# A minibinder against a Fusobacterium ulcerans cupin

The surface that the binder covers is made of several strands, their neighboring loops and a short helix near the target's C-terminus. The target is a cupin 2 conserved barrel domain-containing protein from Fusobacterium ulcerans, and the binder is a helical miniprotein of 87 residues. All structures and binding outcomes here are computed, and none has been tested by experiment.

Target sequence: MKKLYSFNQSEGKLIDKIINDDILMINHIILNKGEFLPEHCSNSNVYMVVVQGTITLQLGNKSEEEHINGTIVNIPNNIKMNVSNKSDGQLEFFVLKVLNPKLYQD

Starting binder sequence: NLKRRKLTEEEIEELSEEEFEENKEMLRSNVKKYAKEIIEAGGDEEAIDKLIEELISLFDAENRYVTEKTKKKIKKYIDEVIEEVLQ

Predicted complex (target, then binder):
């Protein structure tokens, strides 16, 4: 049986949890010019899928990088991240966590 | 073995609390930085409340198990850290 999920457009900043199941987490994030996510570390293997605008990423101790729409960035677990939009357009991206954190204990 | 059993509400609450504990330093660090910046820029209580909401939203988006009880504890913890910054 298929299950449908939806995500919303927004003119303002958005941090929205779309899927949070046994295997996968998907978040939908919209940042306007000058907006950012508070600094934090990845807690799973992450793919960021940029669908509109340009994402600015500062990872670990490396310099900032910019990636335009159409880019998928893979970030391993336990990497310090600073995520921002320093460009003039709206940034829209999805964050996929595979596998979802805290999946099981052996 | 990626099989998952359905968790009880008590188990979910315990995992949610564990995630909060694991992230206390991240929350504290961000609160100290951004609350100070807001105050220095002449920001008011509304700007501080927005910071709190954004930190809770990030925590919720980043973690598998986040309950409303944990969100309330996070808000209380952030309020305590803000009071420390103001001293």
């Amino acid at each position: 049986m298929k299950k449908l999920y939806s995500f919303n457009q927004s003119e303002g900043k958005l941090i929205d949890k779309i899927i949070n199941d046994d295997i996968l987490m998907i978040n939908h994030i919209i940042l306007n010019k000058g907006e950012f996510l508070p600094e934090h570390c990845s807690n799973s293997n992450v793919y960021m899928v940029v669908v509109q605008g340009t994402i600015t990423l500062q990872l670990g101790n490396k310099s900032e990088e910019e990636h335009i729409n159409g880019t998928i960035v893979n970030i391993p677990n336990n990497i310090k991240m600073n995520v921002s939009n320093k460009s003039d357009g709206q940034l829209e991206f999805f964050v996929l966590k595979v596998l979802n954190p805290k999946l099981y204990q052996d | 073995n990626l099989k998952r059993r359905k968790l009880t509400e008590e188990e979910i609450e315990e995992l949610s609390e564990e995630e909060f504990e694991e992230n206390k330093e991240m929350l504290r660090s961000n609160v100290k930085k951004y609350a100070k910046e807001i105050i220095e820029a002449g920001g008011d209580e509304e700007a501080i409340d927005k910071l709190i909401e954004e930190l809770i939203s990030l925590f919720d988006a980043e973690n598998r198990y986040v309950t409303e009880k944990t969100k309330k504890k996070i808000k209380k913890y952030i309020d305590e850290v803000i009071e420390e910054v103001l001293q």

Each trial mutates the working design, the best binder so far, and is compared with it.

## The target's Asp22 loop and Lys102 helix

Trial 1 changes leucine 2 to isoleucine, arginine 4 to isoleucine and glutamate 19 to glycine. The old residues rest on the target's Tyr104, Asp22 and Lys102, respectively. Predicted binding is much weaker. The binder's Ile4 reaches target Asp22 and Ile23, and its Arg64 picks up target Leu99, but positions 2 and 19 lose steady contact. Glycine may also loosen the first helix.

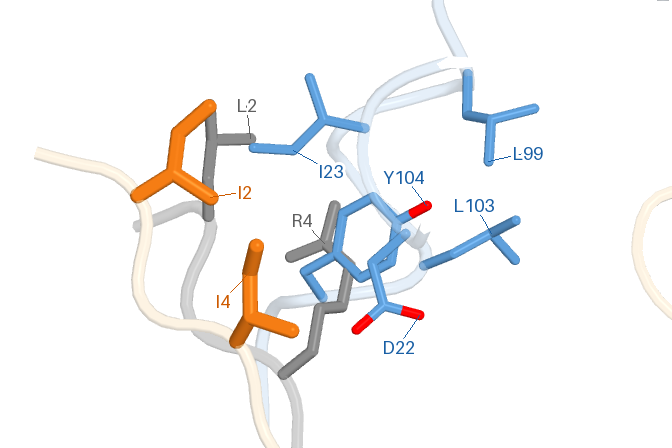
Arginine 4 to isoleucine and leucine 2 to isoleucine near target Asp22, Ile23 and Tyr104, with old side chains gray, new ones orange and target residues blue. These views use one predicted model apiece and draw its polar contacts as dashes; the text counts only contacts that most of the models share.

Trial 2 pairs arginine 4 to alanine, at the contact with target Asp22, with leucine 58 to tyrosine, where the second helix lies on target Pro38 and His40. The pair is expected to reduce affinity. Ala4 only grazes its partner, while Tyr58 adds the target's Ile15 and Leu37 and hydrogen-bonds to its His40. Either the shortened side chain or an overly bulky ring could outweigh those gains.

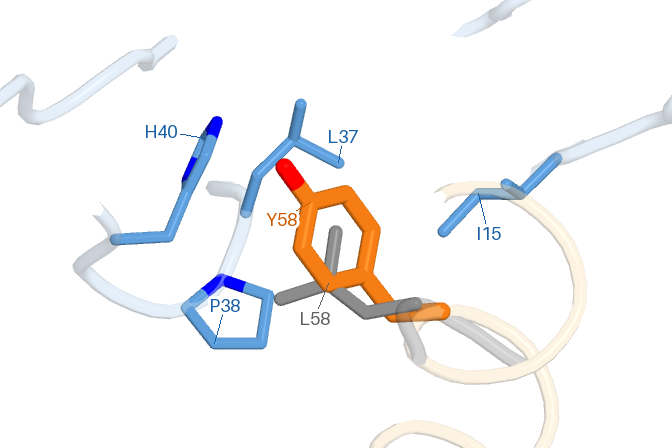
Leucine 58 to tyrosine, with target Ile15, Leu37, Pro38 and His40.

In trial 3, the mutations are glutamate 22 to isoleucine and asparagine 30 to aspartate. The glutamate forms a salt bridge with target Lys102, and the asparagine hydrogen-bonds to the backbone of target Glu39. Predicted affinity decreases sharply, and no reliable complex emerges. Isoleucine cannot make the salt bridge, and aspartate puts a negative charge near an acidic residue, so either could be responsible.

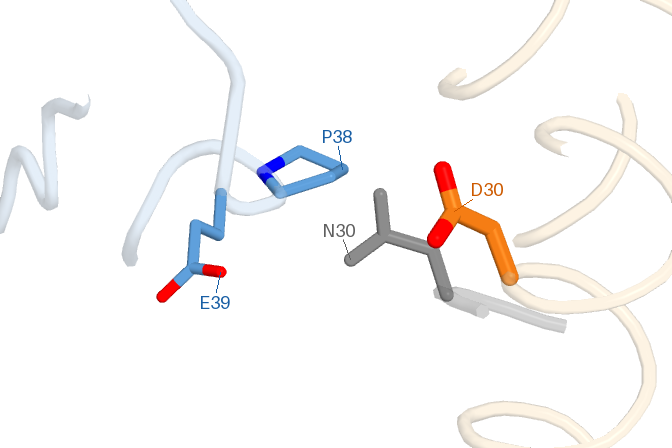
Asparagine 30 to aspartate beside target Pro38 and Glu39.

Trial 4 combines aspartate 60 to lysine with tyrosine 65 to glutamine. The aspartate holds target Lys17 through a salt bridge and a backbone hydrogen bond, and the tyrosine leans on target Lys102. This variant is far less likely to bind, by the model. Lys60 retains only the backbone bond, and Gln65 merely brushes target Leu103. Facing lysine with lysine and removing the ring are both plausible costs.

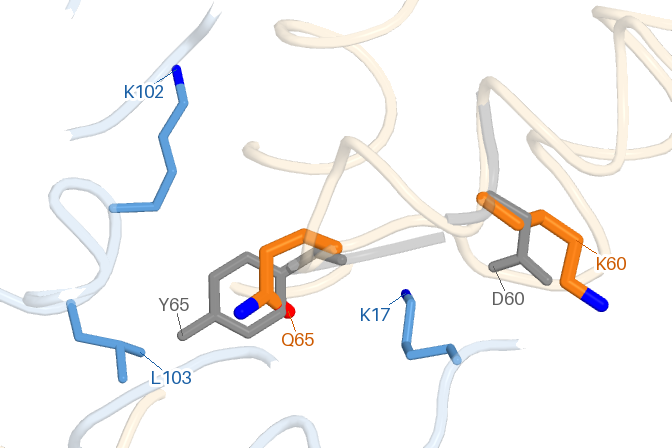
Aspartate 60 to lysine and tyrosine 65 to glutamine, with target Lys17, Lys102 and Leu103.

Trial 5 makes a single mutation, glutamate 19 to arginine, in a first-helix residue that lies against target Lys102. It is predicted to be beneficial, and Arg19 enters the working design. The arginine has no steady partner on the target in this structure, so direct contacts do not explain the gain.

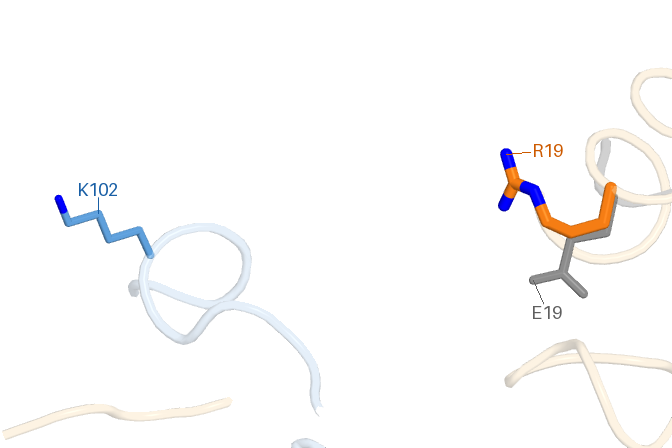
Glutamate 19 to arginine near target Lys102.

Trial 6 changes serine 57 to valine, glutamate 62 to aspartate and arginine 64 to lysine. On the target, the serine grazes Ile15, and the glutamate touches His40, bonds through its backbone to Asn43 and pairs with Lys97. The arginine hydrogen-bonds to target Asn20 and Asp21 and pairs with Asp22. Predicted affinity falls steeply. Val57 packs against its neighbor, and the binder gains contacts with target Cys41, Tyr104 and Gln105. However, Asp62 keeps only target Lys97, and Lys64 lacks the salt bridge. Aspartate may be too short to span the glutamate's site, though no mutation is tested alone.

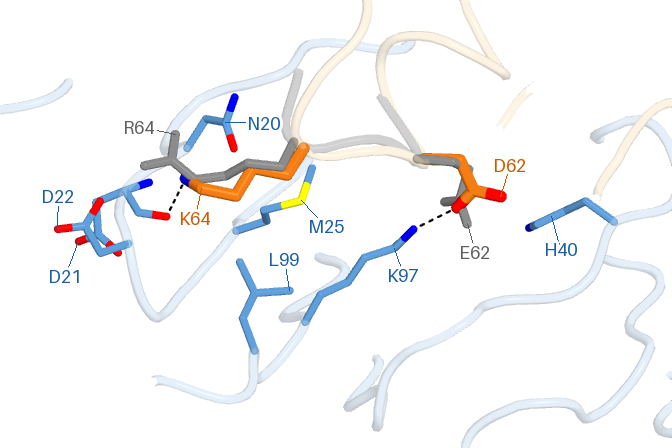
Arginine 64 to lysine and glutamate 62 to aspartate, with target Asn20, Asp21, Asp22, His40 and Lys97.

## The target's Pro38 loop and neighboring strands

Trial 7 brings together asparagine 30 to tyrosine, glutamate 54 to glycine and asparagine 63 to tyrosine. On the target, the first bonds to the Glu39 backbone, the second forms a salt bridge with Lys13, and the third hydrogen-bonds to Lys17 and Asn43. The set is predicted to be strongly deleterious, and the model cannot place the binder with confidence. Large rings may not fit these small polar sites, and glycine could weaken the second helix.

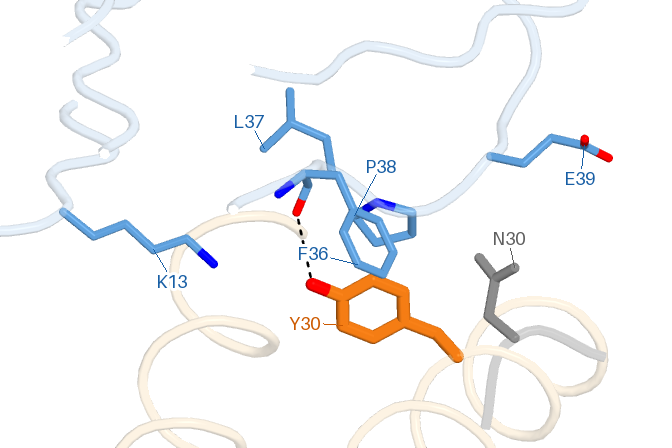
Asparagine 30 to tyrosine, with target Phe36, Leu37, Pro38 and Glu39.

The mutations in trial 8 are arginine 4 to glutamine, next to target Asp22, and alanine 61 to arginine, where the binder's backbone hydrogen-bonds to target Asn27. Predicted binding is far weaker. Both contacts survive, and Arg61 also meets target Ile15 and Leu37, while the binder's Glu54 shifts its packing from target Lys13 to Pro38. A long, charged side chain against hydrophobic residues may be pushing the helix out of position.

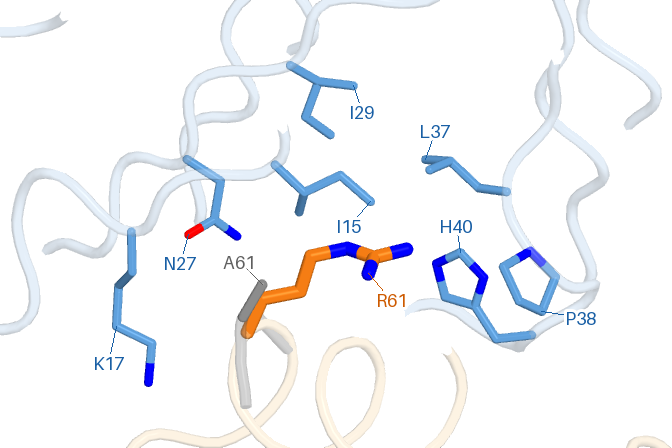
Alanine 61 to arginine, with target Ile15, Asn27 and Leu37.

Trial 9 changes glutamate 54 to phenylalanine, alanine 61 to methionine and glutamate 62 to aspartate. Their partners on the target are Lys13 for the first, Asn27 for the second, and His40, Asn43 and Lys97 for the third. The combination is expected to reduce affinity greatly and yields no dependable binding mode. Crowding at 61 and shortening at 62 would fit earlier trials, but the phenylalanine also removes a charge pair.

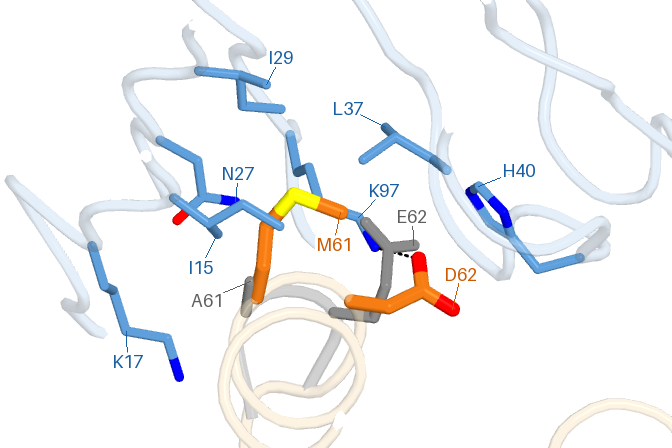
Glutamate 62 to aspartate and alanine 61 to methionine, with target Asn27, His40 and Lys97.

Trial 10 mutates only leucine 55 to phenylalanine, a residue that sits on target Pro38. Predicted affinity decreases by a large margin. Phe55 still meets the proline, but the binder's Tyr34 loses its hydrogen bond to the backbone of target Glu39. The rigid ring probably disturbs how the two binder helices fit around this loop.

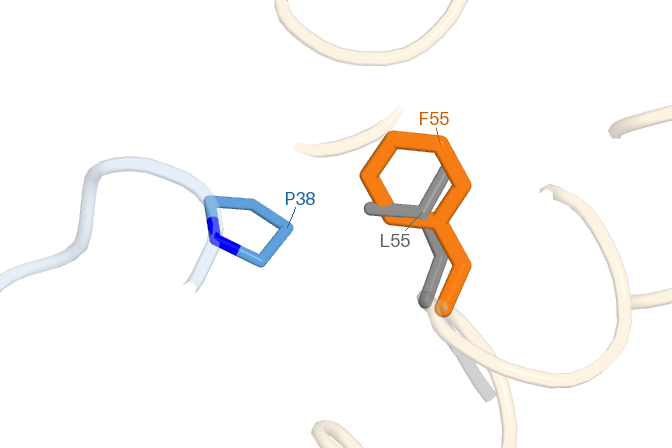
Leucine 55 to phenylalanine against target Pro38.

Trial 11 changes glutamate 54 to asparagine, arginine 64 to lysine and threonine 70 to valine. The glutamate pairs with target Lys13, the arginine engages target Asn20, Asp21 and Asp22, and the threonine, in the third helix, has no steady target contact. Predicted binding is stronger, and all three join the working design.

Asn54 hydrogen-bonds to the target's Lys13 and Phe36 backbone and touches its Pro38. Lys64 keeps the bonds to target Asn20 and Asp21 and reaches Asn100 and Lys102, though it shows no salt bridge here. Val70 stays off the interface. Elsewhere, the binder's Arg19, Lys33 and Tyr65 gain target Gln105, Glu39 and Lys102, respectively, while its Arg4 leaves target Asp22. The short amide at 54 may suit the loop backbone, but credit cannot be divided, and Lys64 also appears in the unfavorable trial 6.

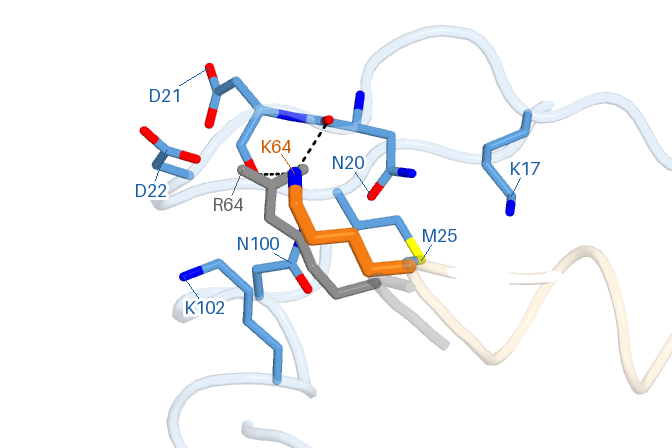
Arginine 64 to lysine, with target Asn20, Asp21, Asp22, Asn100 and Lys102.

Trial 12 introduces glutamate 22 to aspartate, methionine 26 to arginine and leucine 58 to valine. The glutamate by now has no steady target contact, the methionine lies on target His40, and the leucine covers target Pro38 and His40. By the model, binding is much less likely, and its geometry is uncertain. Adding charge and shortening a side chain may spoil the nonpolar cover over the histidine.

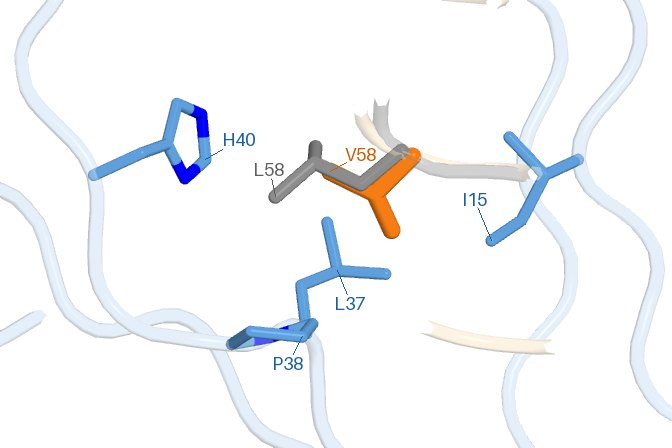
Leucine 58 to valine, with target Ile15, Leu37, Pro38 and His40.

## The target's C-terminal edge and the patch around His40

Trial 13 changes arginine 4 to leucine and leucine 15 to aspartate, neither of which steadily touches the target in the working design. The pair is expected to enhance affinity and is carried forward. Leu4 packs against target Asp22, and Asp15 forms a salt bridge with target Lys102. The new charge pair is an appealing explanation, although the leucine may contribute too.

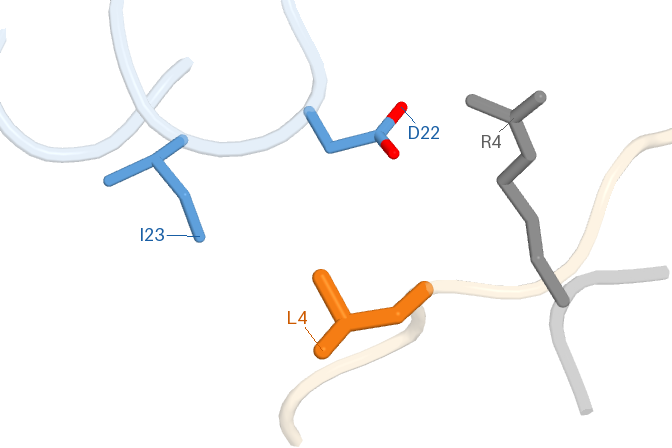
Arginine 4 to leucine near target Asp22 and Ile23, with the old binder laid onto the new pose.

Trial 14 returns to the contact with target Pro38, changing leucine 55 to glutamate. The mutation is predicted to be about neutral, and the working design keeps leucine. Glu55 still rests on the proline, perhaps through the nonpolar stem of its side chain. Taken with the phenylalanine result, this suggests that shape matters more here than hydrophobicity.

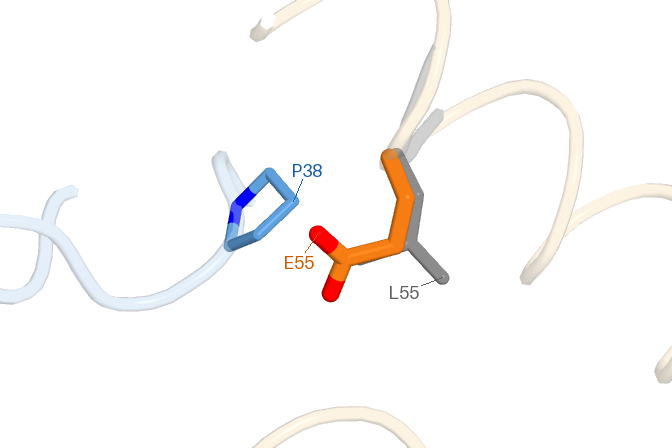
Leucine 55 to glutamate against target Pro38.

In trial 15, the mutations are arginine 19 to threonine, leucine 55 to glutamine and alanine 61 to tyrosine. The arginine now hydrogen-bonds to target Gln105, the leucine touches target Pro38, and the alanine's backbone bonds to target Asn27. Predicted affinity drops markedly, with no trustworthy placement of the binder. Since position 55 tolerates the similarly shaped glutamate, the ring at 61 and the loss of arginine are the likelier causes.

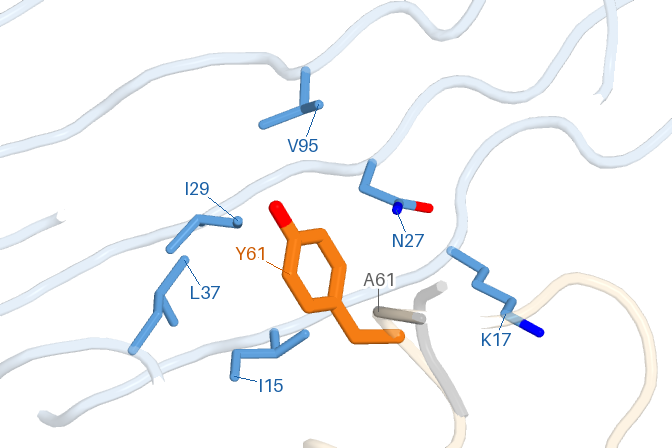
Alanine 61 to tyrosine, with target Ile15, Lys17, Asn27 and Leu37.

Trial 16 changes tyrosine 34 to arginine, asparagine 54 to serine and leucine 58 to glutamine. All three old residues touch target Pro38. The tyrosine also meets the target's Phe36 and Glu39 backbone, the asparagine its Lys13 and Phe36 backbone, and the leucine its His40. These mutations are predicted to be highly deleterious, and no convincing complex forms. Together they probably strip away much of the packing around the proline.

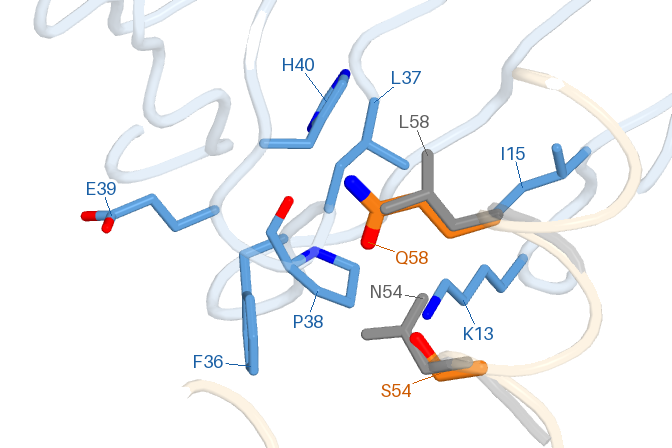
Asparagine 54 to serine and leucine 58 to glutamine near target Lys13, Phe36, Pro38 and His40, with the variant laid onto the earlier design's pose.

Trial 17 combines arginine 19 to lysine, leucine 58 to isoleucine and glutamate 62 to alanine. On the target, the arginine holds Gln105, the leucine covers Pro38 and His40, and the glutamate engages His40, Asn43 and Lys97. Predicted binding is substantially weaker. Ile58 keeps its partners and adds target Leu37, but Lys19 has no steady contact and Ala62 makes only backbone bonds. The binder's N-terminus gains contacts along the target's tail, while its Leu4, Asp15 and Lys33 lose theirs. The missing salt bridges may account for much of the decline.

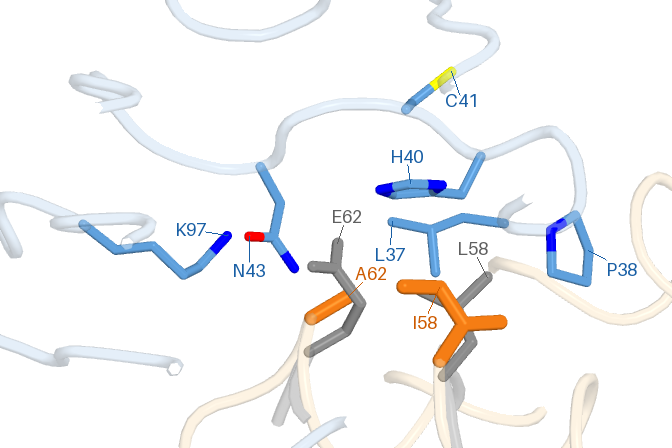
Glutamate 62 to alanine and leucine 58 to isoleucine, with target Leu37, Pro38, His40, Asn43 and Lys97.

Trial 18 changes aspartate 15 to leucine, its original identity, and lysine 64 to glutamine. The aspartate pairs with target Lys102. The lysine contacts target Asn20, Asp21, Asn100 and Lys102, and in this working design also pairs with Asp22. The variant is expected to reduce affinity severely. Leu15 has no steady partner, Gln64 retains only target Asn20 and Asp21, and the binder's Tyr65 leaves target Lys102. Losing both charge pairs likely loosens this edge.

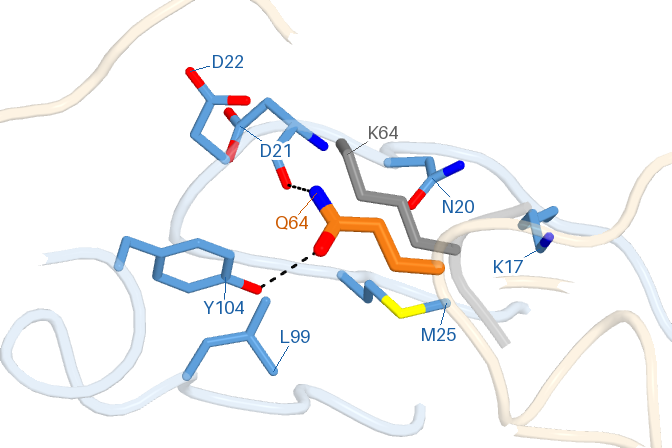
Lysine 64 to glutamine, with target Asn20, Asp21 and Asp22.

Trial 19 changes asparagine 30 to lysine, tyrosine 34 to isoleucine and leucine 55 to tyrosine. The first two hydrogen-bond to the backbone of target Glu39, the tyrosine also lying on Phe36 and Pro38, and the leucine touches target Pro38. Binding is far less likely, by the model, which finds no reliable arrangement. Both backbone bonds are probably lost, and a ring at 55 recalls trial 10.

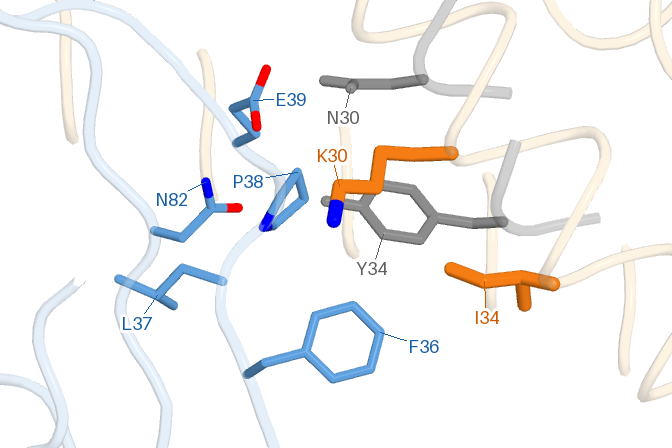
Tyrosine 34 to isoleucine and asparagine 30 to lysine, with target Phe36, Pro38 and Glu39.

## What the predictions favor at this surface

The best design comes from trial 13 and differs from the start at Leu4, Asp15, Arg19, Asn54, Lys64 and Val70. Its predicted binding is much stronger than the start's, and its interface is modelled with confidence.

Final binder sequence: NLKLRKLTEEEIEEDSEERFEENKEMLRSNVKKYAKEIIEAGGDEEAIDKLIENLISLFDAENKYVTEKVKKKIKKYIDEVIEEVLQ

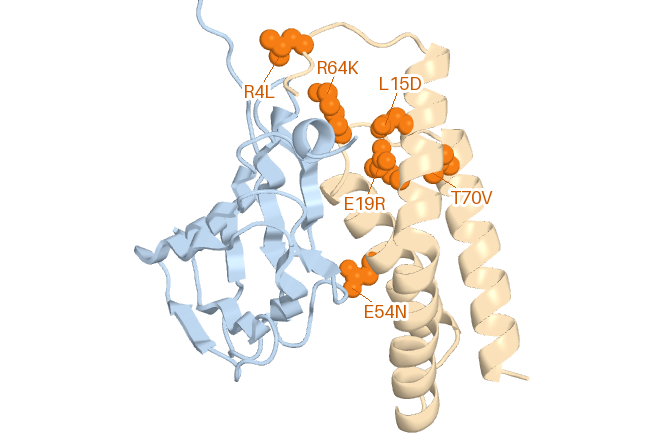
The final complex, with the target pale blue, the binder pale orange and side chains that differ from the start as orange spheres.

The predictions favor close nonpolar packing over the target's Phe36, Pro38 and His40, supplied by the binder's Met26, Tyr34 and Leu58. The binder's Asn30, Tyr34 and Asn54 hydrogen-bond to that loop's backbone. Position 55 accepts leucine or glutamate, and position 61 appears to need a small residue where the binder's backbone meets target Asn27.

Around this patch, the predictions favor complementary charges: binder Asp15, Asp60 and Glu62 opposite target Lys102, Lys17 and Lys97, and binder Lys33 and Lys64 opposite target Glu39 and Asp22. Arginine is preferred over glutamate at 19, and in the final design it reaches target Gln105.

The predictions argue against an aromatic ring at 55, bulk at 61, a shorter side chain at 62 and the loss of these charge pairs. Only positions 19 and 55 are mutated alone, so the other preferences are inferred from combinations and from the modelled contacts.